# Side-chain changes in a minibinder for a restriction-modification specificity protein

The target was a bacterial type I restriction modification DNA specificity domain-containing protein.

Target sequence: MSSPWEQRKLGDFASKKTSKNNSLAFSETFTNSAERGVVSQLDYFDHDVTNAESIGGYYVVEPDDFVYNPRISVTAPVGPINRNRLGRTGVMSPLYTVFETDESVDKCYLEHFFRTRIWHKFMFLEGNSGARSDRFSIGDETFFEMPIACPLFEEQRAIASYLESIDSLITLHQRKLKLLKY

Starting minibinder: MSRHERAVDKVVEGTGKSTDQVMDYAGFLAYLKGIKEPTFDEYTKITMEAMRNLGLSESDVKRFEILVKQQ

Modelled complex:
């Protein structure tokens, strides 16, 4: 109620994107890596996996769209959610869930939220690893019921800016440690 | 961590490829083949195909096959 951390459902500000590349307007395929985030399939795998006819049924992924990859890994126990930071539109296999967000939640804040393990509890309660231990299963309707901790927008911006500063400091320290090894 | 992922971990060291690349590719191949819930043997073969497509040697692929079956 008067908590500084209002809980909103993901579906209150996000929508699954189901626009398909039927016109074949886009030819670049993306993948969502737990290690590298949303990246070009060619850059990640060193070749195209999909032929041109197959990509007509792929979802269009615009800049700043989010992508859920249900593949389970050590670093992504329920599969990773990452943001398209490539600055360009591509296409994504229907294996992934693509969603856009409105302006009521800061995208950088949300990106950092998905780097935490906070949302994993909901996923484990409402979904499961199914018949395979390496792919997580959750229905779309249930996925968008996920609770997101949403402080006031200005606080989201401040938190996102702070976390980006910490990431920058960690990167600088890692580069410094590499230089001292010489 | 799945048996396949653990076996890939052991094989990819020094190859210039990562476990994440191999397993993402394998999952994608399973999807393209229409195999929603592959058996252990199916997923082993799919993972071997992924390793080949990513340029790992046949000796690496055989080592993976041996390791995954030992677990």
């Amino acid at each position: 109620m008067s908590s500084p951390w209002e809980q909103r459902k993901l579906g209150d500000f996000a929508s699954k994107k189901t626009s398909k590349n039927n016109s074949l307007a886009f030819s670049e395929t993306f993948t969502n890596s737990a290690e590298r985030g949303v990246v070009s399939q060619l850059d990640y795998f060193d070749h195209d996996v999909t032929n041109a006819e197959s990509i007509g049924g792929y979802y269009v992924v615009e800049p700043d769209d989010f992508v859920y990859n249900p593949r389970i890994s050590v670093t992504a126990p329920v599969g990773p959610i990452n943001r398209n930071r490539l600055g360009r539109t591509g296409v994504m296999s229907p294996l992934y869930t693509v969603f856009e967000t409105d302006e009521s939640v800061d995208k950088c804040y949300l990106e950092h939220f998905f780097r935490t393990r906070i949302w994993h509890k909901f996923m484990f309660l409402e979904g499961n690893s199914g018949a395979r231990s390496d792919r997580f299963s959750i229905g779309d309707e249930t996925f968008f019921e996920m609770p997101i901790a949403c402080p006031l927008f200005e606080e989201q911006r401040a938190i996102a800016s702070y976390l980006e500063s910490i990431d920058s400091l960690i990167t600088l320290h890692q580069r410094k440690l590499k230089l001292l090894k010489y | 961590m799945s048996r396949h992922e653990r076996a890939v971990d052991k094989v990819v060291e020094g190859t210039g490829k990562s476990t994440d690349q191999v397993m993402d590719y394998a999952g994608f191949l399973a999807y393209l083949k229409g195999i929603k819930e592959p058996t252990f043997d199916e997923y082993t073969k799919i993972t071997m195909e992924a390793m080949r497509n990513l340029g790992l040697s046949e000796s690496d692929v055989k080592r993976f096959e041996i390791l995954v079956k030992q677990q």

Every structure and outcome here came from computed predictions of the interface, not from measurement.

## Helix 2 and the helices beyond it

The first candidate carried G27F in the binder's helix 2, where the glycine only grazed target L95 and R135. The change was predicted to destabilize the complex. No reliable binding pose emerged, so the ring's contacts were unknown, but it may have lacked room in these surroundings.

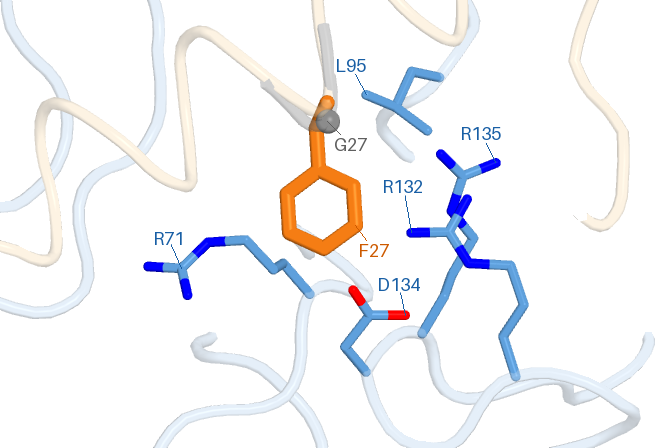
G27F overlaid on the earlier pose, with the old residue in gray, the new one in orange and target R71, L95, R132, D134 and R135 in blue. In every panel, a dashed line is a polar contact in that particular model; the discussion ignores those that don't recur across predictions.

Back on the starting design, D60E lengthened an acidic residue in helix 4 that had no lasting contact with the target. The prediction was a less stable complex. The binder could not be placed with confidence, and the contacts offered no explanation.

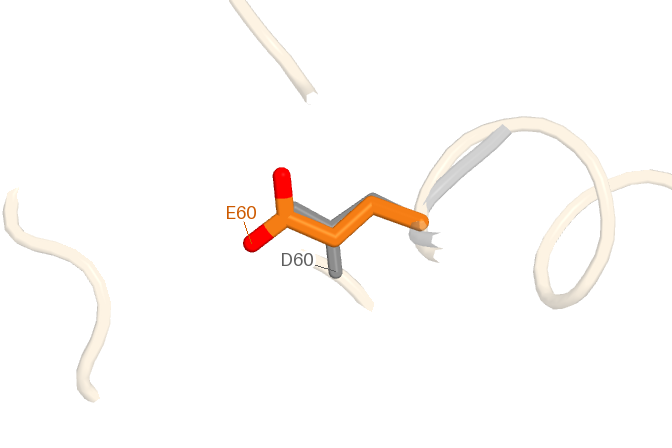
D60E overlaid on the earlier pose, with no target residue near enough to draw.

Y43T put a small polar residue in helix 3, in place of a tyrosine that lay against target D134 and hydrogen-bonded to it. This was predicted to destabilize the complex, and the pose became uncertain. Threonine kept a hydroxyl, but probably held it too close to the backbone to reach D134.

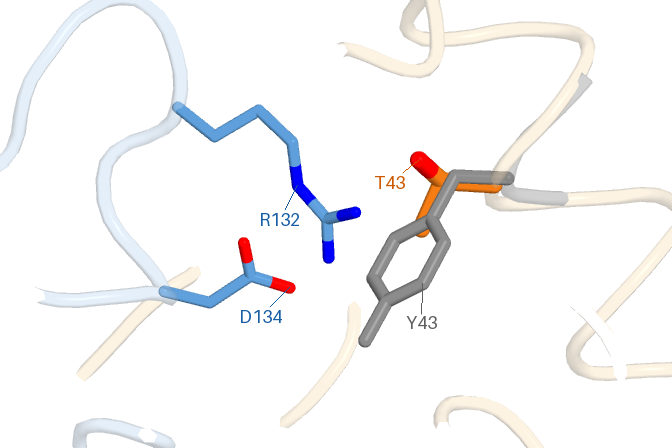
Y43T on the earlier pose, beside target R132 and D134.

In helix 2, M23D replaced a methionine that rested against target R71. The computed complex was destabilized, with no dependable pose. Although aspartate can pair with arginine, it likely could not replace methionine's long packing surface, and it added negative charge near binder D20 and D24.

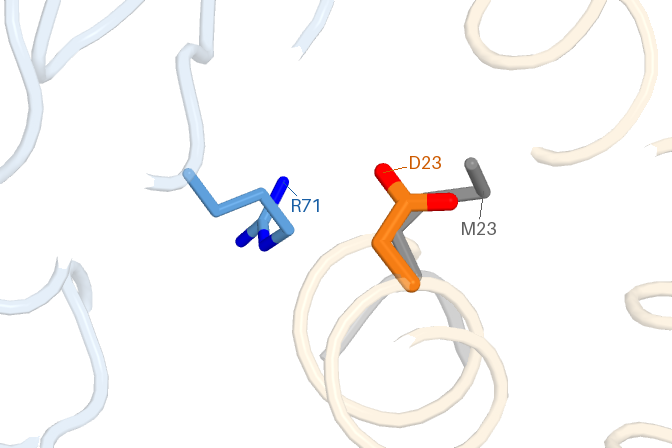
M23D on the earlier pose, beside target R71.

The next candidate carried Q21I. This helix 2 glutamine packed against target Y44 and hydrogen-bonded to its backbone, while its own backbone also bonded to Y44. Isoleucine was predicted to destabilize the complex. Its contacts could not be established, but a purely nonpolar side chain would presumably have given up any hydrogen bond made by the amide.

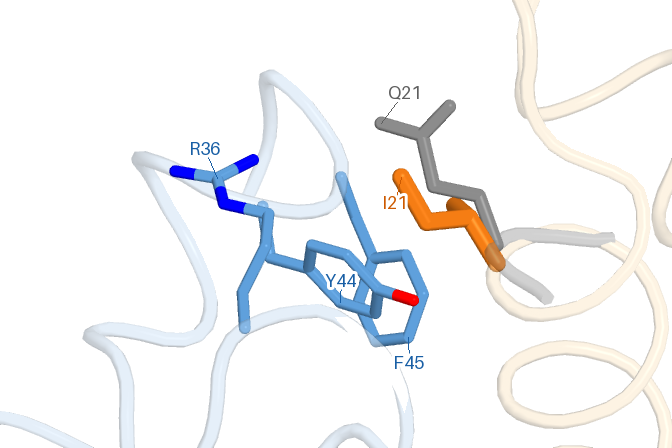
Q21I on the earlier pose, near target R36, Y44 and F45.

Y43L offered a hydrophobic replacement for the helix 3 tyrosine that packed and bonded with target D134. Predicted stability fell, and no trustworthy pose was found. Taken together, threonine and leucine suggested that this position benefited from tyrosine's combination of a long ring and a hydroxyl at its tip.

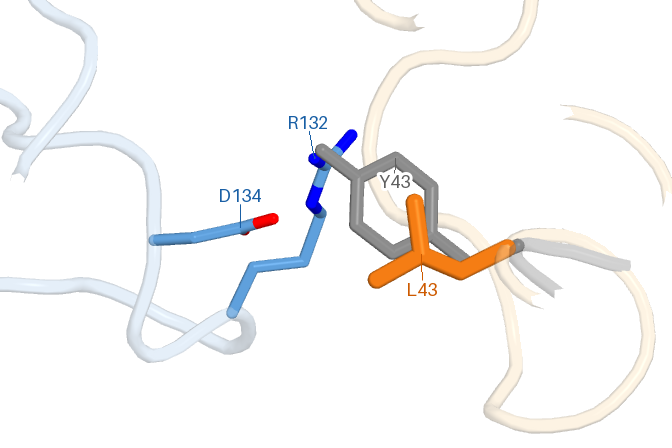
Y43L on the earlier pose, beside target R132 and D134.

D24V changed a helix 2 aspartate that formed a salt bridge with target R71, hydrogen-bonded to Y44 and N69, and lay against Y44 and F45. Valine was predicted to destabilize the complex, leaving the pose unresolved. It could supply neither charge nor side-chain hydrogen bonds, which probably suited this polar site poorly. The starting sequence remained the best design so far.

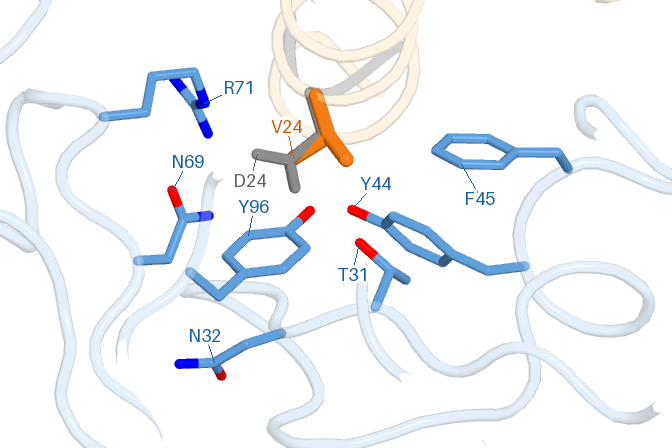
D24V on the earlier pose, among target residues including Y44, F45, N69 and R71.

## The surface around target L95

Farther along helix 2, Y31S shortened a tyrosine that leaned on target P94 and L95. The change was predicted to stabilize the complex greatly, and this candidate became the best design so far.

The serine only brushed target S93 and L95. Elsewhere, binder Y43 gained packing against target S133, and binder E5 left target S73 and approached the like-charged D134. Hydrogen bonds from binder S18 to target E35 and from binder D20 to target S33 disappeared. These contacts did not readily explain so large a gain, though removing the bulky ring may have let the helix settle more comfortably.

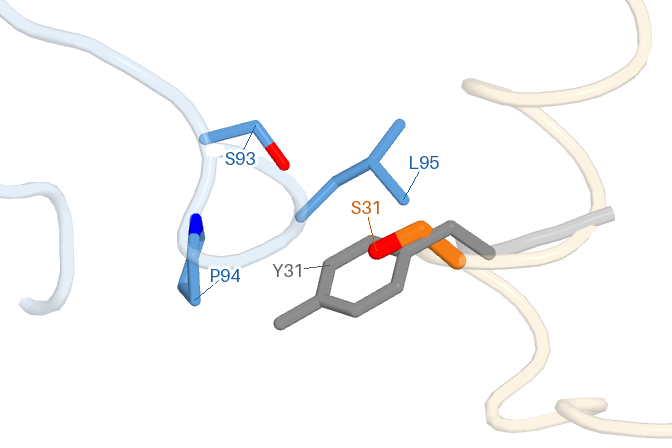
Y31S beside target S93, P94 and L95.

With S31 in place, the next candidate added G27F one helical turn away, where the glycine lightly touched target L95. Predicted stability was essentially unchanged, and the change was not kept. The ring packed against target P70, R71, L95 and R135, but hydrogen bonds from binder S2 to target D134 and from binder D24 to target N69 were lost. Binder E5 also moved away from D134. Serine at 31 had apparently made the ring tolerable, with gains and losses roughly cancelling.

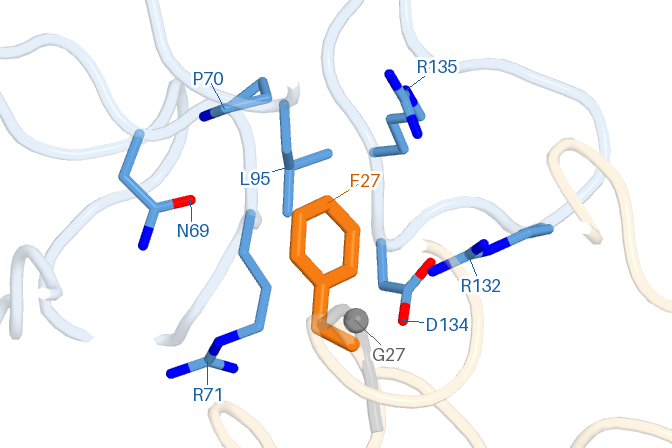
G27F among target residues including P70, R71, L95 and R135.

## Binder loops near target V74 and S133

M1Y, also made on the Y31S design, replaced the binder's N-terminal methionine, which packed against target V74. A large destabilization of the complex was predicted. The tyrosine found no steady partner and the pose shifted, breaking the bond from binder S2 to target D134 and the salt bridge from binder K17 to target D46. Flexible methionine may have fitted against the valine in a way that a rigid ring could not.

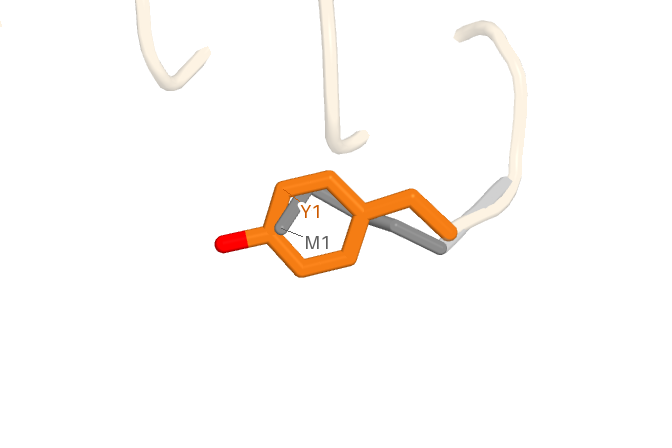
M1Y with the old binder overlaid on the new pose and no target residue near enough to draw.

P38D altered the loop between helices 2 and 3, where the proline sat against target S133. It was predicted to destabilize the complex severely and was discarded. No reliable pose remained to inspect. Losing proline may have loosened the loop, and the new carboxylate may have been unwelcome near target D134.

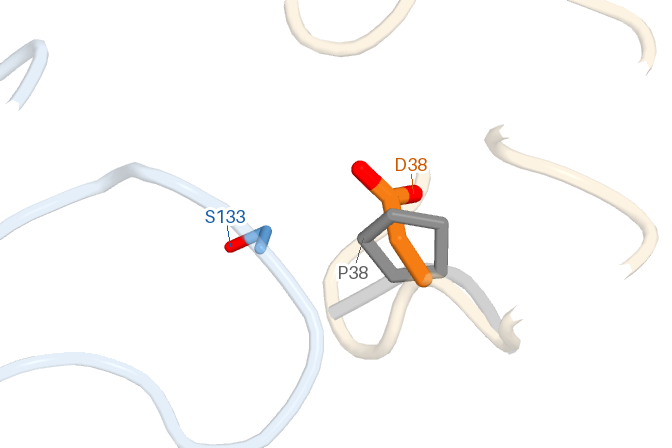
P38D on the earlier pose, beside target S133.

## Target Y58 and the loop around D134

F28Y added a hydroxyl to a helix 2 phenylalanine that packed against target V49, Y58 and S93. This was predicted to stabilize the complex, so it joined Y31S in the best design so far. The tyrosine stayed against S93 and hydrogen-bonded to Y58, although binder Y25 lost its packing against target H47. The likely benefit was a new polar link that preserved the aromatic shape.

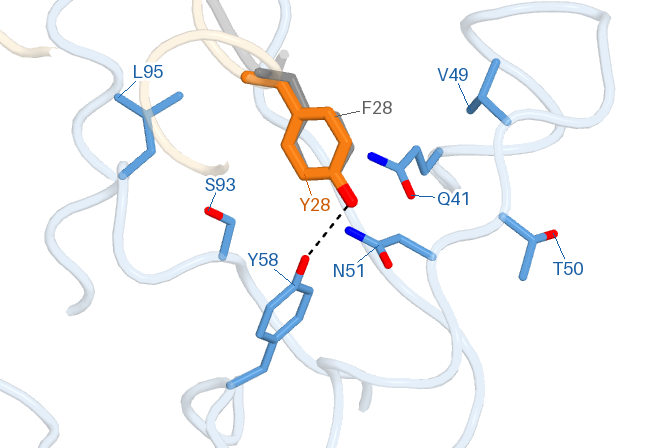
F28Y among target residues including V49, T50, Y58 and S93.

On that design, S2N changed the serine in the binder's N-terminal loop that hydrogen-bonded to target D134. The modelled complex was strongly destabilized, and serine was retained. Asparagine merely skimmed target S133 and D134, and binder P38 and Y43 both lost their packing against S133. Binder Y25 and L32 gained contact with target H47 and V49, respectively. The larger amide may have disturbed the fit along the S133 loop, a cost beyond the hydrogen bond itself.

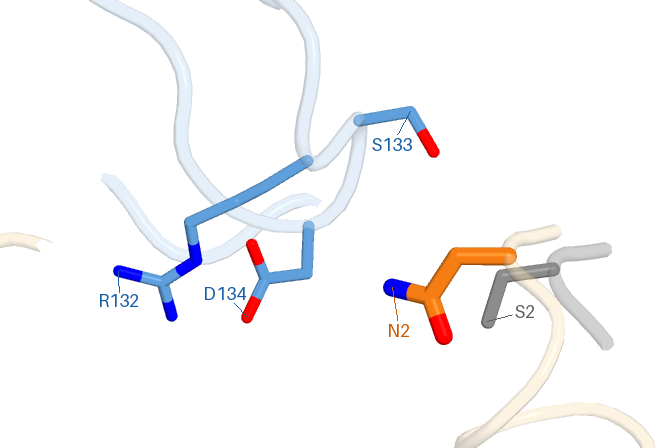
S2N beside target R132, S133 and D134.

G27F was then made alongside both S31 and Y28, again replacing a glycine in faint contact with target L95. Here it was predicted to stabilize the complex, and the candidate became the best design so far.

The ring lay against target P70, R71, L95, D134 and R135. Binder Y25 regained its packing against target H47, and binder Y28 reached target Q41. As before, the bonds from binder S2 to target D134 and from binder D24 to target N69 were lost, and binder E5 drew away from D134. Only the hydroxyl at position 28 distinguished this candidate from the previous G27F candidate, so Y28 may have held the helix where the ring's packing outweighed the lost bonds.

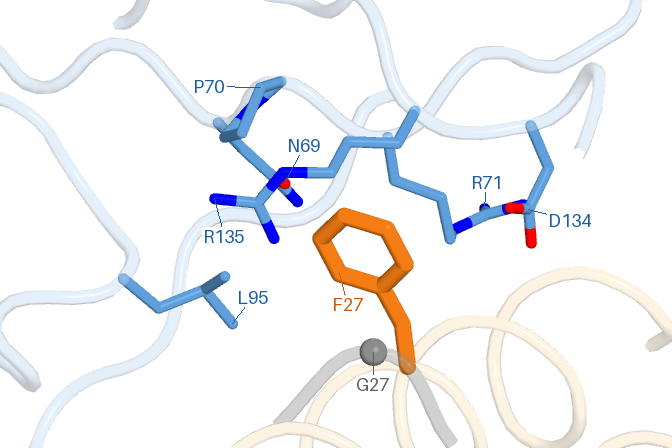
G27F with target N69, P70, R71, L95, D134 and R135.

Y28W enlarged the neighboring binder tyrosine, which by then packed against target Q41, V49 and S93 and hydrogen-bonded to T50 and Y58. The complex was predicted to be about as stable as before, so tyrosine stayed. Tryptophan kept the V49 packing and a bond to Y58 but not the other contacts, and binder Y25 lost its hold on target H47. The broader ring may have compensated, though the contacts alone did not explain the even result.

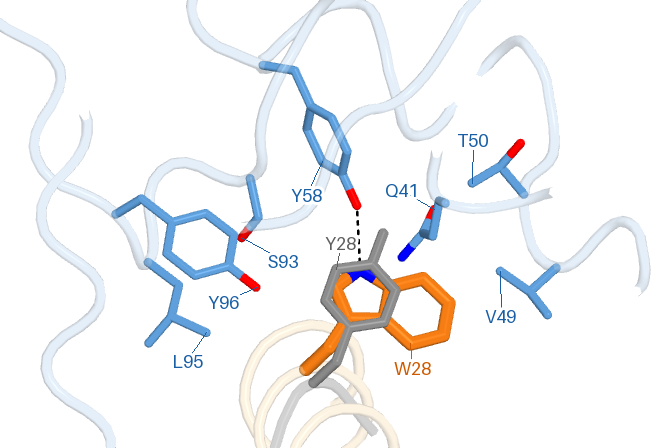
Y28W among target residues including Q41, V49, T50, Y58 and S93.

## The interface as a whole

The best design overall combined G27F, F28Y and Y31S. It was predicted to form a far more stable complex than the starting design, with a confidently modelled interface.

Final sequence: MSRHERAVDKVVEGTGKSTDQVMDYAFYLASLKGIKEPTFDEYTKITMEAMRNLGLSESDVKRFEILVKQQ

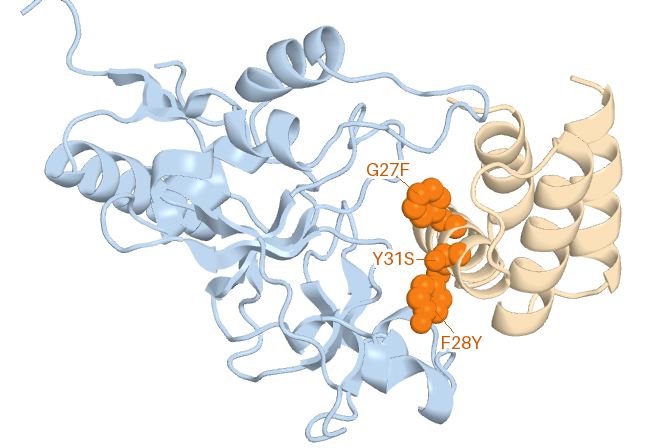
The whole final complex, with the target in pale blue, the binder in pale orange and the changed side chains F27, Y28 and S31 as orange spheres.

The predictions favored an interface carried by the binder's helix 2. Its early turns offered acidic D20 and D24 and the long side chain of M23 to target R71, and the amide of Q21 to target Y44. Aromatic residues followed: binder Y25 against target F45, H47 and V49, a hydrogen-bonding ring at 28 facing target Y58, and phenylalanine at 27 against target P70, L95 and R135. That phenylalanine was favored only once small S31 and Y28 were both present.

Around this helix, the predictions favored keeping the binder's flexible M1, small polar S2, rigid P38 and hydroxyl-tipped Y43, as well as D60 for unclear reasons. They disfavored a bulky tyrosine at 1 or 31, asparagine at 2, aspartate at 23 or 38, branched nonpolar replacements at 21 or 24, and shorter side chains at 43.